Mutating a nanobody against the monooxygenase EthA

The target is the FAD-containing monooxygenase EthA from Bradyrhizobium altum, and the sequence used may be just one domain of it. All structures and binding effects described here come from computer prediction, not from laboratory measurement.

Target sequence: MDFRERISYRGVMIEGMPNMAYTQGYFRSSWTLRCDLVCDWVCRLLAHMREHGHAEVRPIVAAADAGMQRLSWIEADNFNAGYVLRAQDAMFGQGDRQPWRHDMEYAEERVALTAASLQDDALAYR

Starting nanobody: DVQLQASGGGSVQAGGSLRLSCVASQNLPDNVLHGWYRQVPGSQRERVALIARDVTLYAGSVEGRFTISRDNAKNSIYLQMNNLKPEDSAVYYCRALDYRSYWGQGTQVTVSS

This is the structural model for those sequences.
Amino acid sequence: MDFRERISYRGVMIEGMPNMAYTQGYFRSSWTLRCDLVCDWVCRLLAHMREHGHAEVRPIVAAADAGMQRLSWIEADNFNAGYVLRAQDAMFGQGDRQPWRHDMEYAEERVALTAASLQDDALAYR
Amino acid sequence: DVQLQASGGGSVQAGGSLRLSCVASQNLPDNVLHGWYRQVPGSQRERVALIARDVTLYAGSVEGRFTISRDNAKNSIYLQMNNLKPEDSAVYYCRALDYRSYWGQGTQVTVSS
């Protein structure tokens, strides 16, 4: 599957890619605020995997989400830096709904990522 | 679709208290993001409080005076507002972010000096 056909899971992981998380900062807020949220979430994920004996995790689009609309990695009306817009064609995208959509808002993501269930139909463990 | 019904607004004197309620038309998982927002005419809607599971966040202007909570058995989210000030007067809207953002119709809070 082409990398550009994949979508982001919560802005932290990529659909179908095992044991991988990435960090992306906020365009309108302090970049490191998002990195801290991602690192905290990854630590919770690893602890969950260790506790349950899982060696692998990958985001999987559940059947309920199969019809969702796919959007660009960053919506142009949310941020309009030239280097971001030029990269769009080479990047993975996002979905139109949770957990495949991210609005790049610190307050909401802090609450949502902290509260996110690691027993998620969109996460396949092995 | 989820429908949200907000209630509990009214008029109160400064220093008083009100409790807002928001009832969802269906049961939502406890990790779904809920929040209270408020808007005065001519301004953008501002975030007041957020909750998902046991994680909360408050606007600085209301921290220590307002408390957001959830009762899963009643599919309800509450905003307890204590020590109300005239600047808290606004239309208050509840929100749930499940597959998409769902908003209640709003409930007016008016605080007299």
């Amino acid at each position: 599957m082409d990398f550009r056909e994949r979508i982001s899971y919560r802005g932290v992981m990529i659909e179908g890619m095992p044991n991988m998380a990435y960090t992306q900062g906020y365009f309108r807020s302090s970049w490191t605020l998002r990195c801290d949220l991602v690192c905290d979430w990854v630590c919770r994920l690893l602890a969950h995997m260790r506790e349950h004996g899982h060696a692998e995790v990958r985001p999987i689009v559940a059947a309920a989400d199969a019809g969702m609309q796919r959007l660009s990695w960053i919506e142009a009306d949310n941020f309009n830096a030239g280097y971001v817009l030029r990269a769009q064609d080479a990047m993975f995208g996002q979905g139109d709904r949770q957990p495949w959509r991210h609005d790049m808002e610190y307050a909401e993501e802090r609450v949502a990522l902290t509260a996110a269930s690691l027993q998620d139909d969109a996460l396949a463990y092995r | 679709d989820v429908q949200l019904q907000a209630s509990g607004g009214g008029s109160v004197q400064a220093g008083g208290s009100l409790r807002l309620s928001c009832v969802a038309s269906q049961n939502l998982p406890d990790n779904v993001l809920h929040g209270w927002y408020r808007q005065v005419p001519g301004s953008q809607r501002e975030r007041v409080a957020l909750i998902a599971r046991d994680v909360t966040l408050y606007a600085g202007s209301v921290e220590g005076r307002f408390t957001i909570s959830r009762d899963n058995a009643k599919n309800s989210i509450y905003l307890q507002m204590n020590n109300l000030k005239p600047e808290d007067s606004a239309v208050y809207y509840c929100r749930a972010l499940d597959y998409r953002s769902y908003w209640g119709q709003g409930t007016q809070v008016t605080v007299s000096s």

Residues are numbered sequentially along each chain, not by an antibody scheme. The nanobody sits mainly against a target helix running through Ala107, Glu108, Arg110, Val111, Thr114 and Ala115. Leu33 of CDR1 and Leu50, Arg53, Val55 and Leu57 of CDR2 pack along it. The helix's Glu108 takes a hydrogen bond from framework Tyr37 and forms a salt bridge with Arg95 of CDR3. Framework Arg47 pairs with target Glu105 and touches Ala107, while Tyr99 of CDR3 rests on Arg97 in a target loop.

Each trial mutates the best design so far, called the reference, and is compared with it.

1. Y99F is predicted to be a step back from the reference. Phenylalanine at this CDR3 position still packs on target Arg97, and adds contact with Asp96 and a backbone hydrogen bond to target Arg101. These contacts do not explain the loss, though the tyrosine hydroxyl may suit such polar surroundings. Tyr99 stays.

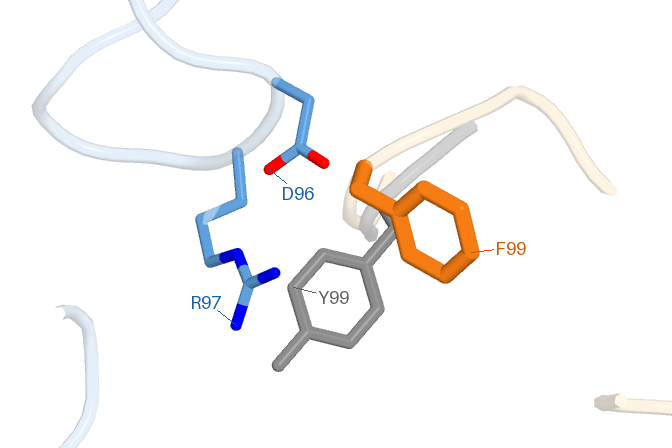
Y99F beside target Asp96 and Arg97, with the old binder laid onto the new pose; the old side chain is gray, the new one orange and the target's residues blue. In every panel, a dashed line is a polar contact in that particular model; the text counts only contacts that most of the models share.

2. Following R53N, the nanobody is expected to bind much less tightly. Arg53 in CDR2 packs on target Ala115, whereas with asparagine the model cannot place the binder with confidence. The long arginine side chain may supply reach that asparagine lacks, but there are no dependable new contacts to check this against. Arg53 is kept.

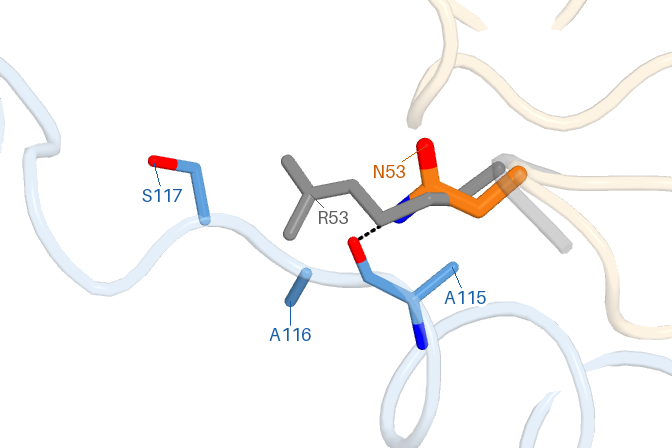
R53N with target Ala115, Ala116 and Ser117.

3. With R100Y, predicted affinity improves. Arg100 in CDR3 has no consistent partner, but tyrosine packs on Asp96 and Arg97 of the target loop. Elsewhere, binder Leu33 gains target Ala112 and binder Leu97 gains Gln98, while Val55 loses Ala115. An aromatic ring plausibly lies against this loop better than a flexible positive side chain that Arg97 could repel. This design becomes the reference.

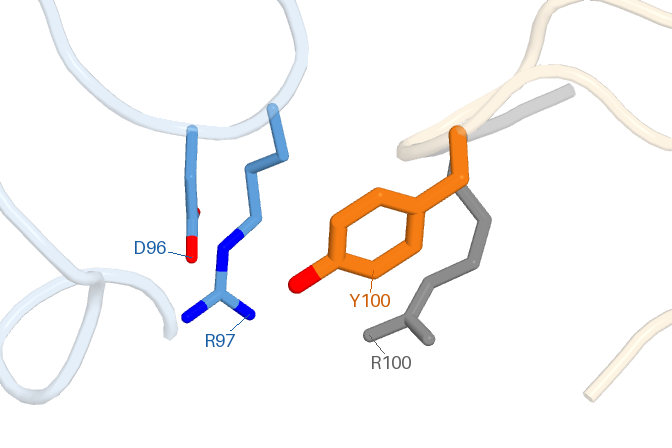
R100Y with target Asp96 and Arg97.

4. If R53T is made, the nanobody is predicted to bind far worse. In the current reference, Arg53 both packs on target Ala115 and hydrogen-bonds to its backbone. Threonine keeps the packing but not the bond, probably because it is too short to reach. The mutation is dropped.

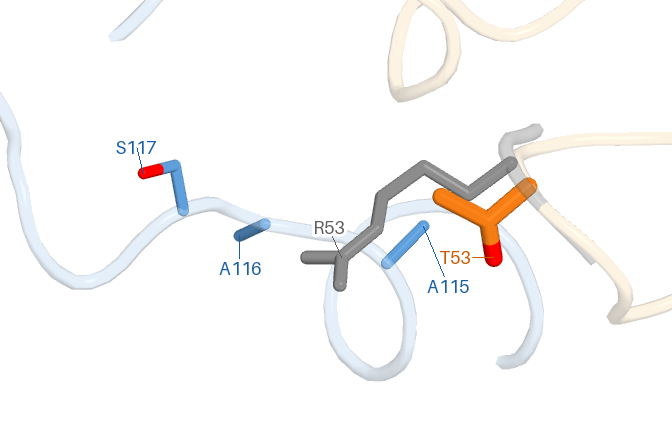
R53T with target Ala115, Ala116 and Ser117.

5. L50Y/L57A/Y100H comes out as a large predicted regression. In the reference, the two CDR2 leucines together cover target Ala107, Glu108, Arg110 and Val111, and Tyr100 lies on Asp96 and Arg97. The variant has no reliable binding position. Crowding at 50 or reduced packing at 57 or 100 could contribute, but their effects cannot be separated, and none is kept.

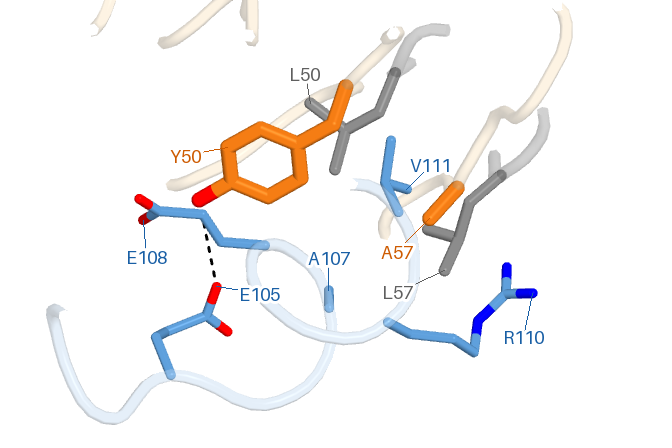
L50Y and L57A with target Glu105, Ala107, Glu108, Arg110 and Val111.

6. After D98Y, the nanobody is expected to bind more tightly. Both the old aspartate and the new tyrosine in CDR3 only graze target Gln98, so direct contacts do not account for the gain. Removing a negative charge or changing the loop's preferred shape might matter. Tyr98 joins Tyr100 in the new reference.

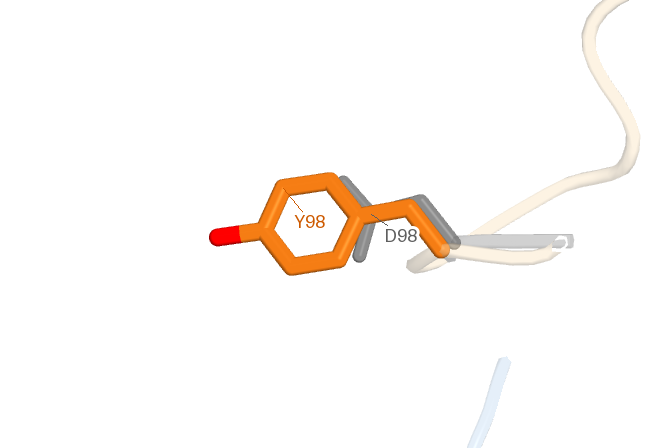
D98Y, with no target residue close enough to be drawn.

7. For R53Y, computed affinity worsens. Tyrosine packs on target Ala115 but, like threonine, lacks arginine's hydrogen bond to that residue's backbone. Bulk alone therefore seems insufficient, and the site appears to favor a long, flexible side chain with a hydrogen-bond donor at its tip. Arg53 remains.

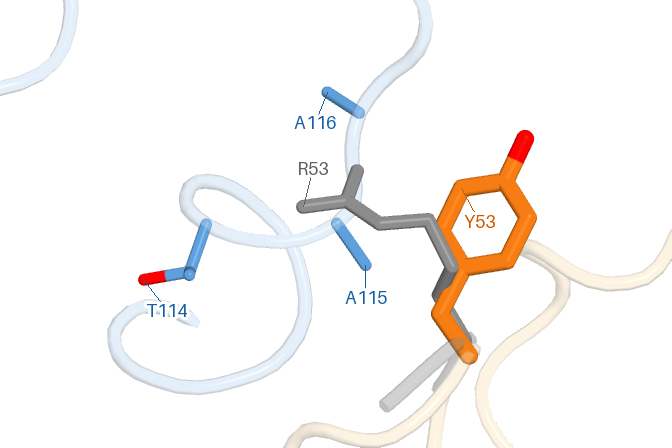
R53Y with target Thr114, Ala115 and Ala116.

8. If T56P is introduced, the model expects weaker binding. Thr56 in CDR2 only brushes target Arg110, and proline makes no consistent contact. The neighboring binder residue, Val55, also loses its packing on target Val111. Proline restricts the backbone, so it may bend CDR2 away from its fit on the helix. Thr56 is retained.

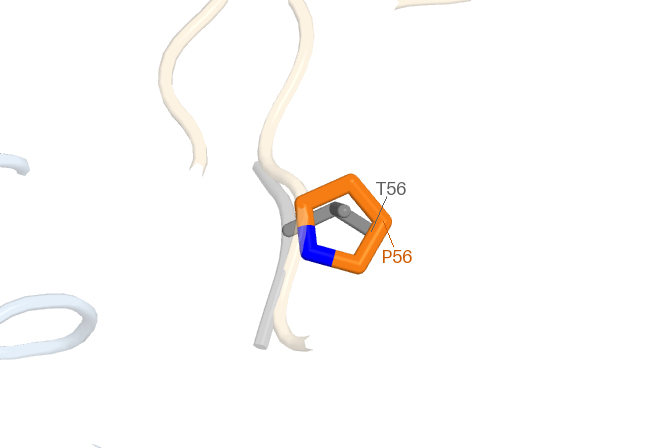
T56P, with no target residue close enough to be drawn.

9. L57M brings essentially no predicted change from the reference. Leucine packs on target Ala107, Arg110 and Val111; methionine keeps the first two and trades Val111 for Tyr106. The backbone of binder Thr56 also gains a hydrogen bond to Arg110. The gains and the loss apparently balance, suggesting some freedom at position 57. The reference keeps leucine.

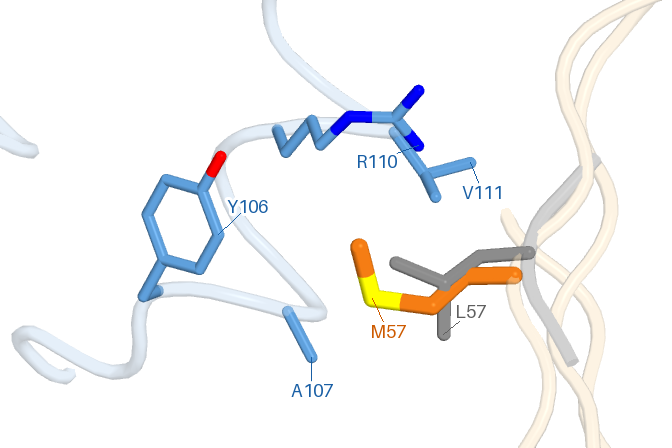
L57M with target Tyr106, Ala107, Arg110 and Val111.

10. Following L50V/L57V/R95N, binding is predicted to be much weaker. The mutations shorten both leucines lying on the helix around target Ala107 and Val111, and remove the charge with which binder Arg95 pairs with Glu108. No trustworthy arrangement of the complex emerges. Losing packing and a salt bridge together is a plausible cause, though no single mutation can be blamed. The reference stands.

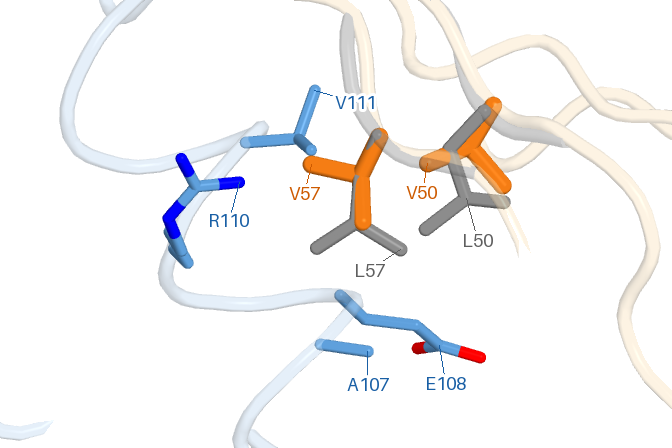
L57V and L50V with target Ala107, Glu108, Arg110 and Val111, the variant laid onto the earlier design's pose.

11. With N31D/L57D/S101N, modelled affinity rises. In CDR1, Asn31 packs on target Ala115, whereas Asp31 hydrogen-bonds to the backbone of Ser117. Asp57 exchanges leucine's packing on the helix for a salt bridge with target Arg110. In CDR3, Ser101 has no steady partner and Asn101 just grazes target Asp103. Elsewhere, the Thr56 backbone bonds to Arg110 and binder Leu97 packs on target Met104, while Leu33 loses Ala112 and Arg47 loses its salt bridge with Glu105. The new polar pairings are chemically well matched, but the credit belongs to the set, and all three mutations enter the reference.

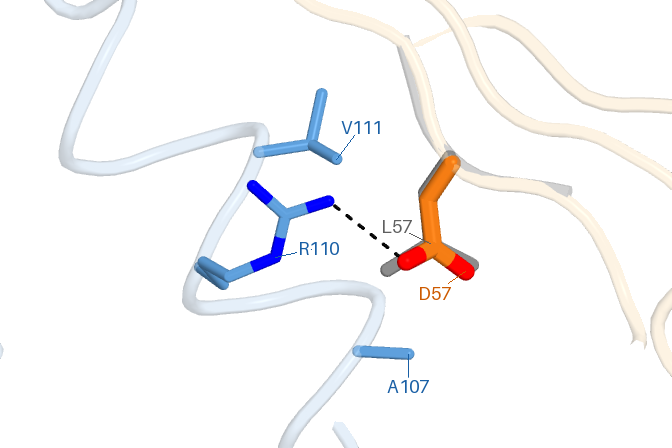
L57D with target Ala107, Arg110 and Val111.

12. If Y100K is made, the nanobody is expected to bind worse. Tyrosine's packing on target Asp96 and Arg97 disappears, lysine finds no lasting partner, and binder Leu97 loses Met104. Lysine thus behaves like the original arginine, which supports the idea that this spot favors tyrosine's ring over a flexible positive side chain, even with Asp96 nearby. Tyr100 stays.

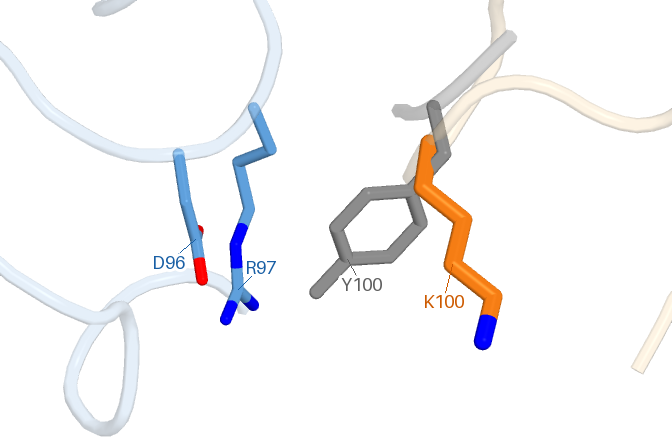
Y100K with target Asp96 and Arg97.

13. R53E/V55Q/R95G is computed to fall far behind the reference. There, Arg53 bonds to the backbone of target Ala115 and packs on Ala115 and Ser117, despite lying near the like charge of target Arg44. Val55 covers Val111, Thr114 and Ala115, and Arg95 pairs with Glu108. The variant cannot be placed with confidence. Glutamate might seem a good partner for Arg44, but any benefit is invisible amid changes to a hydrogen-bond donor, a nonpolar contact and a salt bridge. All three are discarded.

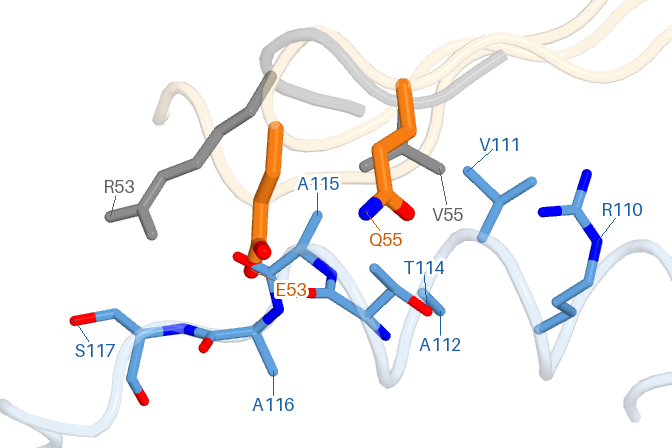
V55Q and R53E with target Arg110 through Ala112 and Thr114 through Ser117, the variant laid onto the earlier design's pose.

14. After R53Q/V55G/Y99H, the nanobody is predicted to bind much less tightly. Gln53 packs on target Ala115 but loses the backbone hydrogen bond and the Ser117 contact. Gly55 scarcely reaches Val111, giving up valine's coverage of the helix. His99 keeps tyrosine's packing on target Arg97 and its backbone bond with Gln98, and adds a hydrogen bond to Arg97. Binder Asp31 gains Ala115, but Leu50 loses Val111 and Leu97 loses Met104. A weakened CDR2 contact is the likelier cause, although no mutation is isolated. The reference is unchanged.

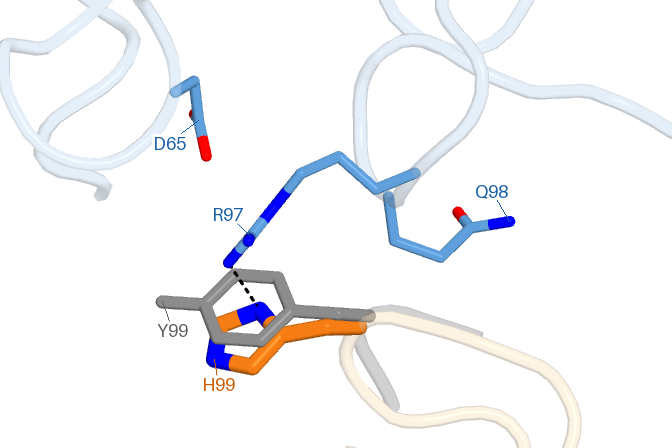
Y99H with target Asp65, Arg97 and Gln98.

15. With T56V, predicted affinity holds about level. Both residues hydrogen-bond to target Arg110 through the binder's backbone, so the threonine hydroxyl seems dispensable. Valine has a similar branched shape and, unlike proline, probably leaves the CDR2 backbone undisturbed. With no clear gain, Thr56 stays.

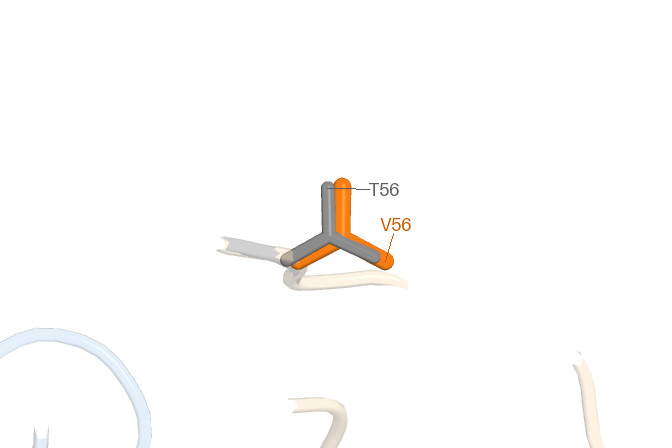
T56V, with no target residue close enough to be drawn.

16. If A52W is made, the model expects far worse binding. Ala52 in CDR2 makes only light contact with target Val111 and Ala115, and tryptophan leaves the model without a dependable complex. Light contact need not mean spare room: the large ring probably cannot fit between CDR2 and the helix. Ala52 is kept.

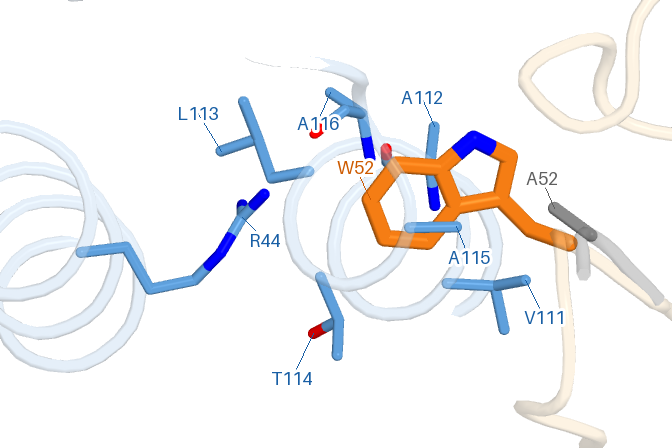
A52W with target Arg44 and Val111 through Ala116, the variant laid onto the earlier design's pose.

The best design overall is the reference from trial 11, carrying N31D/L57D/D98Y/R100Y/S101N. It is predicted to bind far better than the starting nanobody, and its interface is modelled with confidence.

Final nanobody: DVQLQASGGGSVQAGGSLRLSCVASQNLPDDVLHGWYRQVPGSQRERVALIARDVTDYAGSVEGRFTISRDNAKNSIYLQMNNLKPEDSAVYYCRALYYYNYWGQGTQVTVSS

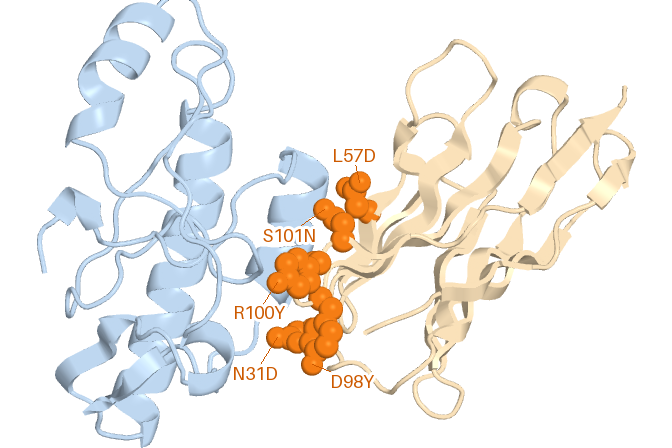
The whole final complex, with the target pale blue, the binder pale orange and the side chains that differ from the start as orange spheres.

Against this target, the predictions favor nonpolar packing along the helix, bordered by well-placed polar partners. Binder Leu33, Leu50 and Val55 cover the surface around target Val111, while Tyr37 and Arg95 meet Glu108. These residues persist throughout, although Leu33 and Tyr37 are never varied, and the others only in combinations that fare poorly.

Near target Ala115, the predictions favor arginine at binder position 53, apparently for its reach and its hydrogen bond to the target backbone. Asparagine, threonine and tyrosine each do worse alone. Position 57 accepts leucine or methionine, and an aspartate paired with target Arg110 is favored as part of a set with Asp31 and Asn101. Position 56 contributes through its backbone and takes threonine or valine.

At the target loop spanning Asp96 to Gln98, the predictions favor tyrosines at binder positions 99 and 100, along with one at 98 whose benefit the contacts leave unexplained. They argue against phenylalanine at 99, arginine or lysine at 100, proline at 56, a residue as bulky as tryptophan at 52, and removing several of the helix contacts at once.